Designing a nanobody against a SnoaL-like protein

The surface this nanobody covers combines a helical face rich in nonpolar side chains, a stretch of beta strands, a polar loop and a proline-rich tail. It belongs to a SnoaL-like domain-containing protein from an Actinomycetes bacterium. All structures here are computed, and the effects on binding are judged from those models rather than measured.

Target sequence: MMAHMKPIETAKRYIELFNARKFTEMGELFAEDSLWESPSDTPATRGRDAIIDRYSAMAETITDMQMTDARFYELDNVVIVEMQTSNPDGPVGRVVDVFDIDNEGRISRMTGYAGPPRLS

Starting nanobody: QVQLVETGGGLVQAGGSLRLSCAASGNIFRIDIMGWYRQAPGKQRELVAAILDDGRTYYADSVQGRFTISRDNAKNAVYLQMNSLTPEDTAVYFCNAYARVPGMGSLLQQYWGQGTQVTVSS

Numbering runs sequentially along each chain, not by an antibody scheme. The binder's CDR3 loop makes most of the starting contacts. Every change is to the binder, and each candidate is compared with the working design, the best so far.

1. Phenylalanine in place of Tyr98, isoleucine in place of Arg100 and glutamate in place of Gln109 are expected to weaken binding greatly. In the starting design, these CDR3 residues respectively rest on the target's Val92 and Pro117, hydrogen-bond to its Ala114 backbone, and touch its Thr61. An isoleucine side chain cannot donate a hydrogen bond, but with no reliable model of the new complex, the cause stays uncertain.

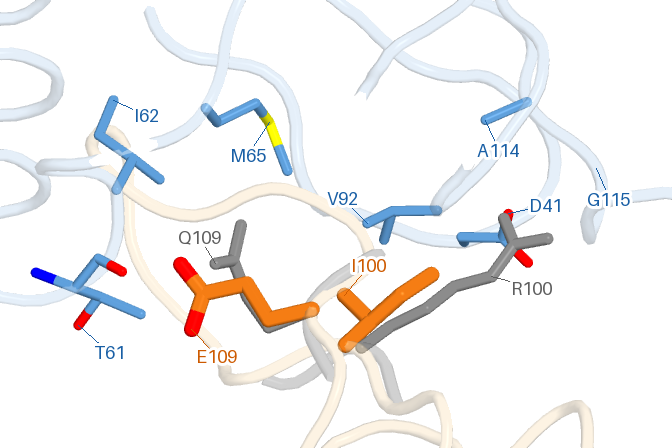
Glu109 and Ile100 are laid onto the earlier pose near target Thr61 and Ala114, with old side chains gray, new ones orange and target residues blue. Each close-up shows one of several predicted models, with close polar atoms joined by dashes; the description keeps to bonds found in a majority of the models.

2. For arginine in place of Tyr58 and isoleucine in place of Leu107, the predicted effect is unfavorable. Tyr58, in CDR2, lies against the target's Ser120, and Leu107 against its Phe18 and Met65. The variant cannot be placed with confidence. Isoleucine branches closer to the backbone and may fit that nonpolar patch less well.

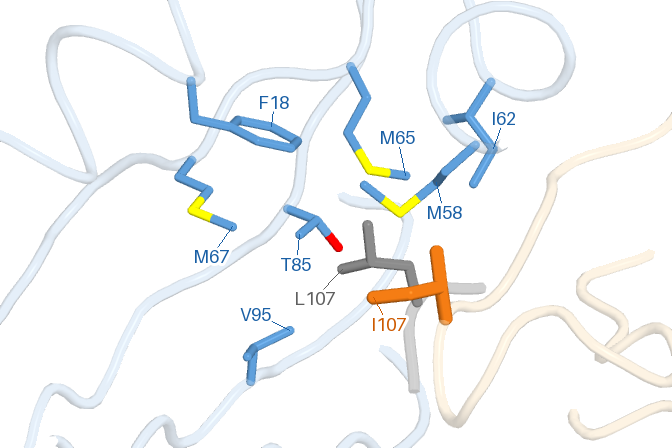
Isoleucine replaces Leu107 near target Phe18, Met58 and Met65.

3. In the variant with phenylalanine in place of Met104 and arginine in place of Gln109, modelled binding is far weaker. Both original residues touch the target's Thr61, and Met104 also meets its Met58. Two bulkier neighbors might crowd this helix, though no dependable pose shows it.

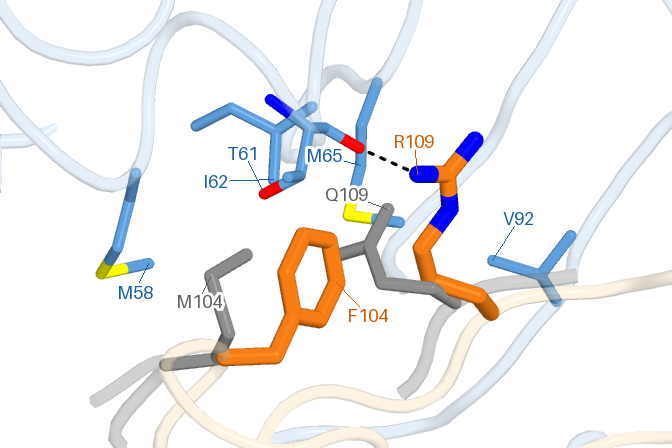
Phe104 and Arg109 are shown near target Met58 and Thr61.

4. With phenylalanine in place of Arg30 and glutamate in place of Arg100, predicted binding gets much worse. Arg30, in CDR1, has no lasting target contact. Glutamate at 100 reverses the charge near the target's Asp41 and cannot donate to its Ala114 backbone. That is a plausible cost, but the new pose is uncertain.

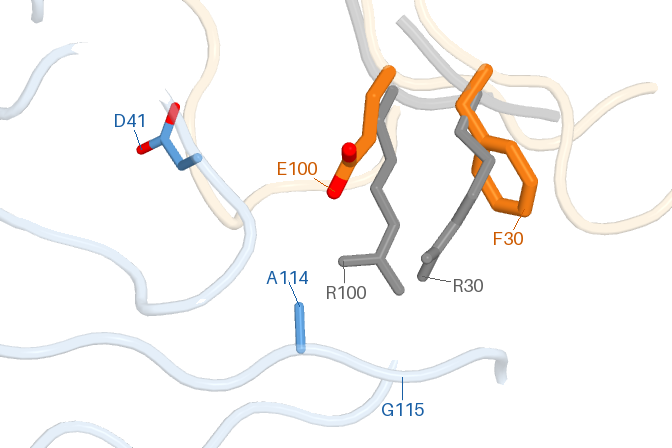
Glu100 and Phe30 are shown with target Asp41, Ala114 and Gly115.

5. Glycine in place of Arg30, valine in place of Ile33 and phenylalanine in place of Met104 are expected to weaken binding sharply. The changes shorten a CDR1 side chain lying on the target's Pro116, Pro117 and Leu119, and put a rigid ring in the position facing its Met58. No trustworthy complex emerges to separate their effects.

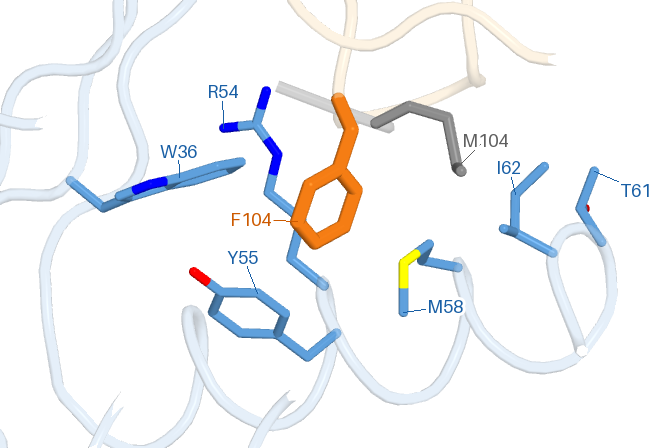
Phenylalanine replaces Met104 near target Arg54, Met58 and Thr61.

6. For aspartate in place of Gly103, histidine in place of Ser106 and phenylalanine in place of Leu107, the computed effect is favorable. Ser106 hydrogen-bonds to the target's Ser38, whereas His106 bonds to its Trp36 and Asp97 and lies against the strands. Phe107 keeps target Met65, gives up Phe18 and reaches Met58, Met67, Thr85 and Val95. The rings probably fill the site better, although position 103 loses its backbone bond to target Arg54 and Gln109 leaves target Thr61. This becomes the working design.

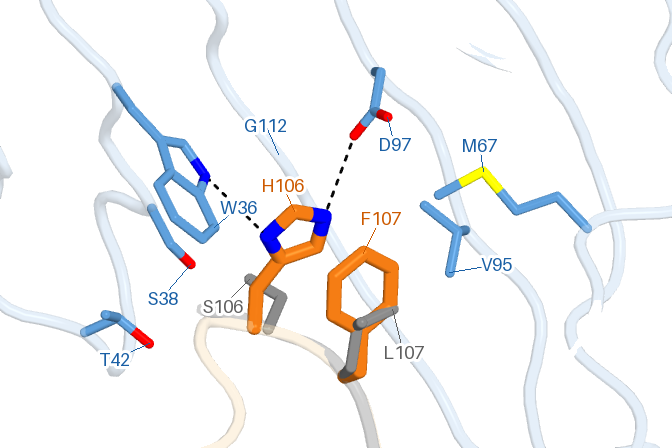
His106 and Phe107 are shown with target Trp36, Met67, Val95 and Asp97.

7. In the variant with serine in place of Phe29, aspartate in place of Tyr58 and phenylalanine in place of Met104, predicted binding is stronger. Positions 29 and 58 lose only glancing contacts. Residue 104 shifts along the target's helix from Met58, Thr61 and Ile62 to Arg54, Ala57 and Met58. The binder's Val101 now meets target Ile62, and the backbones of Asp103 and Gly105 bond to target Arg54 and Asp41, though His106 loses its bond to Trp36. Phe104 also appears in candidates 3 and 5, so its value may depend on its neighbors. All three changes carry forward.

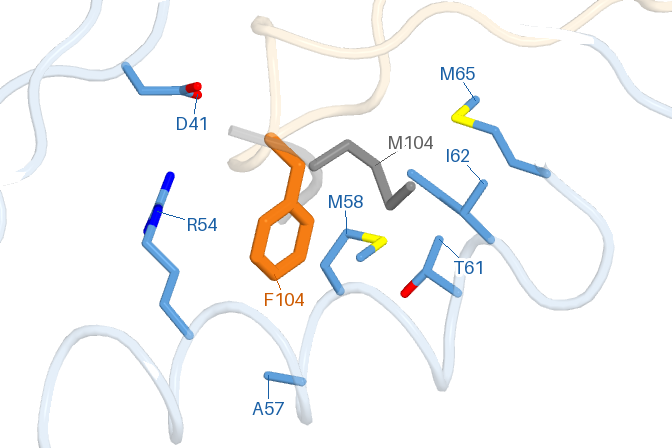
Phenylalanine replaces Met104 beside target Arg54, Ala57 and Met58.

8. When it comes to histidine in place of Arg100, leucine in place of Gly105 and tyrosine in place of Phe107, modelled binding gets far worse. The shorter His100 loses arginine's hydrogen bonds to the target's Ser40 and Ala114. Leu105 keeps the backbone bond to target Asp41, but Tyr107 loses target Phe18, Met67 and Thr85, perhaps because its hydroxyl suits this oily pocket poorly.

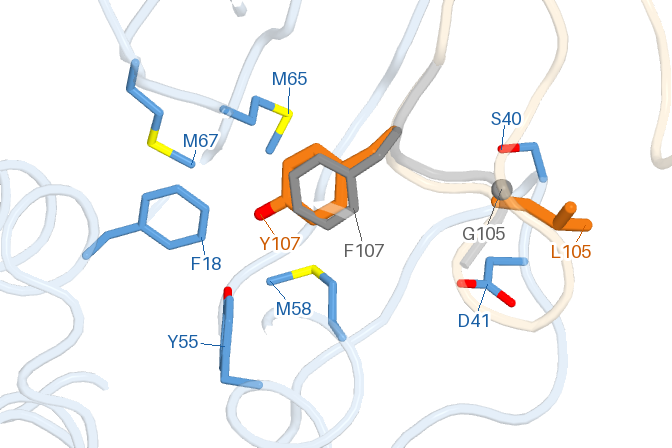
Tyr107 and Leu105 are shown with target Phe18, Asp41, Met65 and Met67.

9. Glutamate in place of Asp103, methionine in place of Phe104 and lysine in place of Phe107 are expected to weaken binding severely. The rings that lie on the target's helix and among its methionines are both gone. Burying lysine's charge there is probably costly, though the model offers no credible pose.

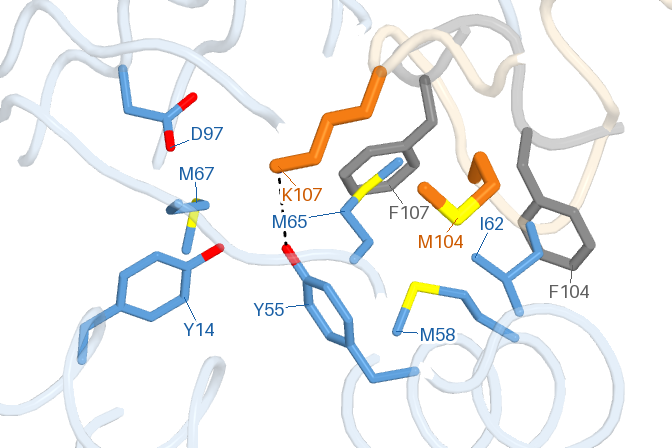
Lys107 and Met104 are shown with target Met58, Ile62, Met65 and Met67.

10. For leucine in place of Phe104, tyrosine in place of Phe107 and alanine in place of Leu108, the predicted effect is strongly unfavorable. Besides altering both rings, this trims the side chain covering the target's Gly115 and Pro116. Lost nonpolar contact is a likely reason, but the binder's placement is unresolved.

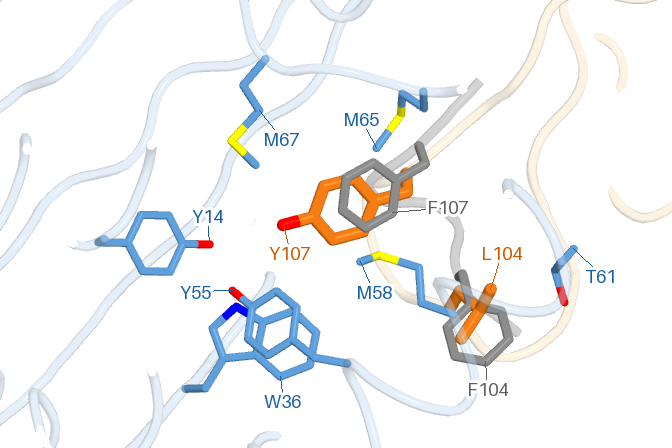
Tyr107 and Leu104 are shown with target Met58, Met65 and Met67.

11. In the variant with glycine in place of Asp103 and serine in place of His106, computed binding is weaker. Both positions return to their starting residues. Glycine keeps the backbone bond to the target's Arg54. Serine bonds to target Ser38 but loses histidine's bond to Asp97 and its contact with Trp36, Gly112 and Tyr113. This suggests that 106 matters more, though neither change is tested alone.

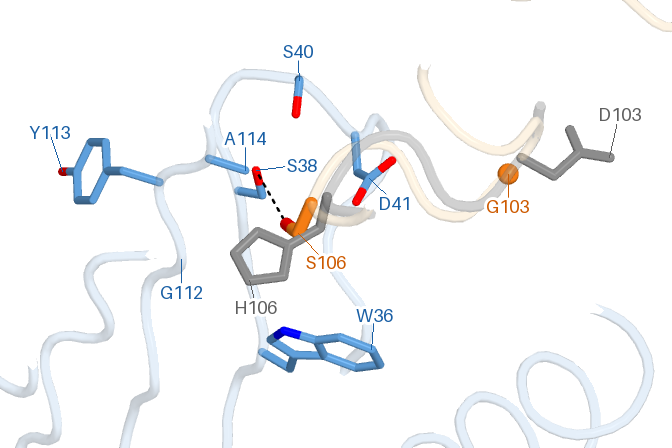
Ser106 and Gly103 are shown with target Trp36, Ser38 and Tyr113.

12. With tyrosine in place of Ile33 and alanine in place of Gly105, predicted binding gets much worse. Ile33 sits against the target's Pro116 and Leu119, while the Gly105 backbone bonds to its Asp41. Either spot may lack room for a larger residue, but there is no reliable pose to check.

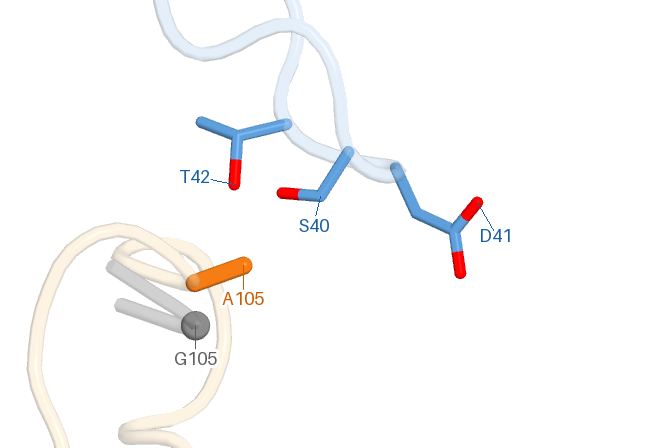
Alanine replaces Gly105 beside target Ser40, Asp41 and Thr42.

13. Serine in place of Asp32 and histidine in place of Tyr98 are expected to weaken binding markedly. Ser32 only grazes the target's Pro116, and His98 keeps Val92 and Pro117 but loses Leu119. Smaller side chains seem to loosen the hold on the tail. The binder's Arg30 gains a salt bridge to target Asp41, but Arg100 and His106 lose bonds to that same loop.

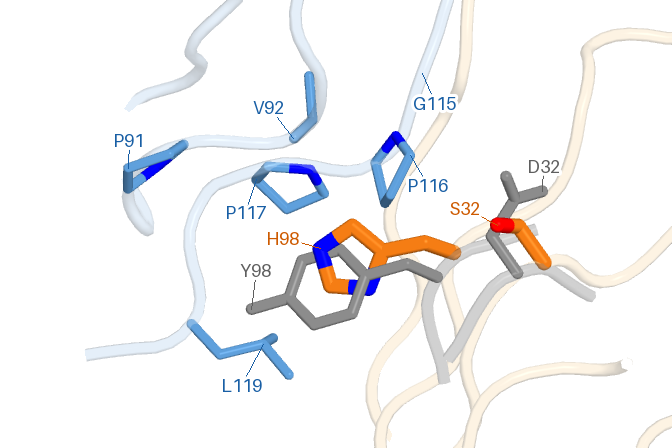
His98 and Ser32 are shown with target Val92, Pro116, Pro117 and Leu119.

14. For valine in place of Asp32 and tyrosine in place of Phe104, the modelled effect is very unfavorable. One change puts a branched side chain by the target's Pro116, and the other adds a hydroxyl to the ring lying on its Arg54, Ala57 and Met58. No convincing pose results, so neither can be singled out.

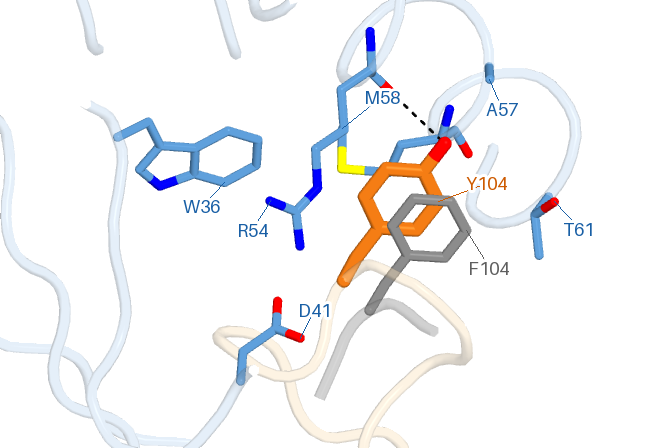
Tyrosine replaces Phe104 near target Arg54, Ala57 and Met58.

15. In the variant with valine in place of Ile33 and threonine in place of Leu52, predicted binding is stronger. Val33 keeps the target's Pro116 but lets go of Leu119, and position 52 in CDR2 makes no persistent contact before or after. His106 trades its backbone bond to target Asp41 for packing against Asp41 and Ser38. These contacts do not readily explain the gain. Both changes enter the working design.

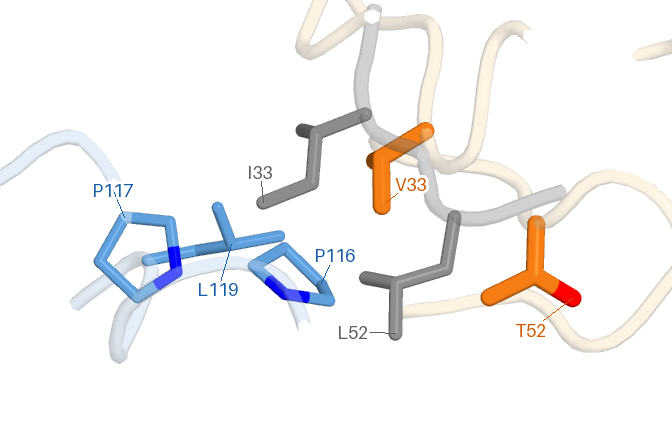
Val33 and Thr52 are shown with target Pro116, Pro117 and Leu119.

16. When it comes to serine in place of Asp32, tryptophan in place of Tyr98 and glutamine in place of Asp103, computed binding gets far worse. The binder shifts. Trp98 leaves the target's Val92 and tail for its Asn87, Gly90 and Pro91, and Ser32 slides from Pro116 to Pro117. Gln103 touches target Arg54 without the backbone bond, and Arg100 loses its bonds to Ser40 and Ala114. Tryptophan may be too large for the original seat.

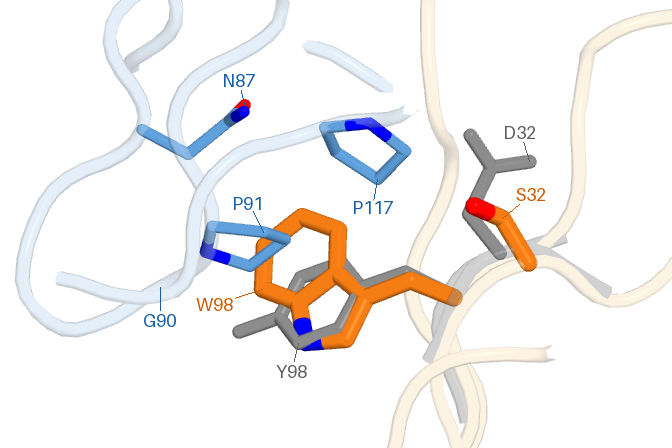
Trp98 and Ser32 are shown near target Asn87, Pro91 and Pro117, with the old binder laid onto the new pose.

The best design is candidate 15, which also carries the changes from candidates 6 and 7. It is predicted to bind far better than the start, with moderate confidence in its modelled interface.

Final nanobody: QVQLVETGGGLVQAGGSLRLSCAASGNISRIDVMGWYRQAPGKQRELVAAITDDGRTDYADSVQGRFTISRDNAKNAVYLQMNSLTPEDTAVYFCNAYARVPDFGHFLQQYWGQGTQVTVSS

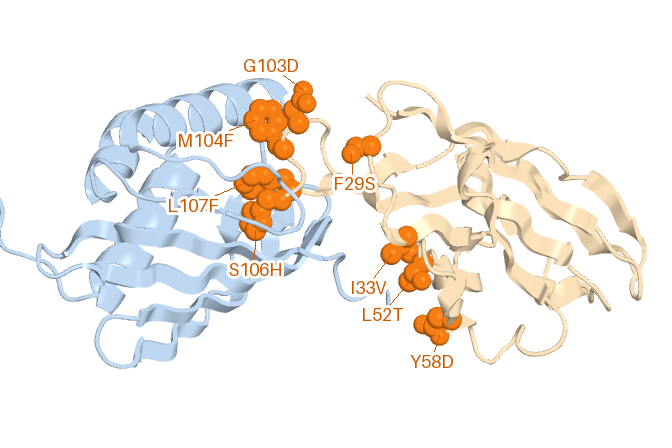
The whole final complex is shown with the target pale blue, the binder pale orange and the side chains that differ from the start as orange spheres.

The predictions favor an interface carried by CDR3, although every change is tested alongside others. They favor phenylalanine at 107 among the target's Phe18, Met58, Ile62 and Met65, and, in this loop, another at 104 along its helix. Position 106 suits histidine, a polar ring that lies on target Trp36 and can hydrogen-bond nearby. Position 100 suits arginine, which reaches target Ser40 and the Ala114 backbone. Asp32, a compact nonpolar residue at 33, Tyr98 and Leu108 cover the target's tail. The models argue against hydroxyl-bearing rings at 104 or 107, a charge at 107, added bulk at 33 or 105, and replacing Asp32, Tyr98 or Arg100.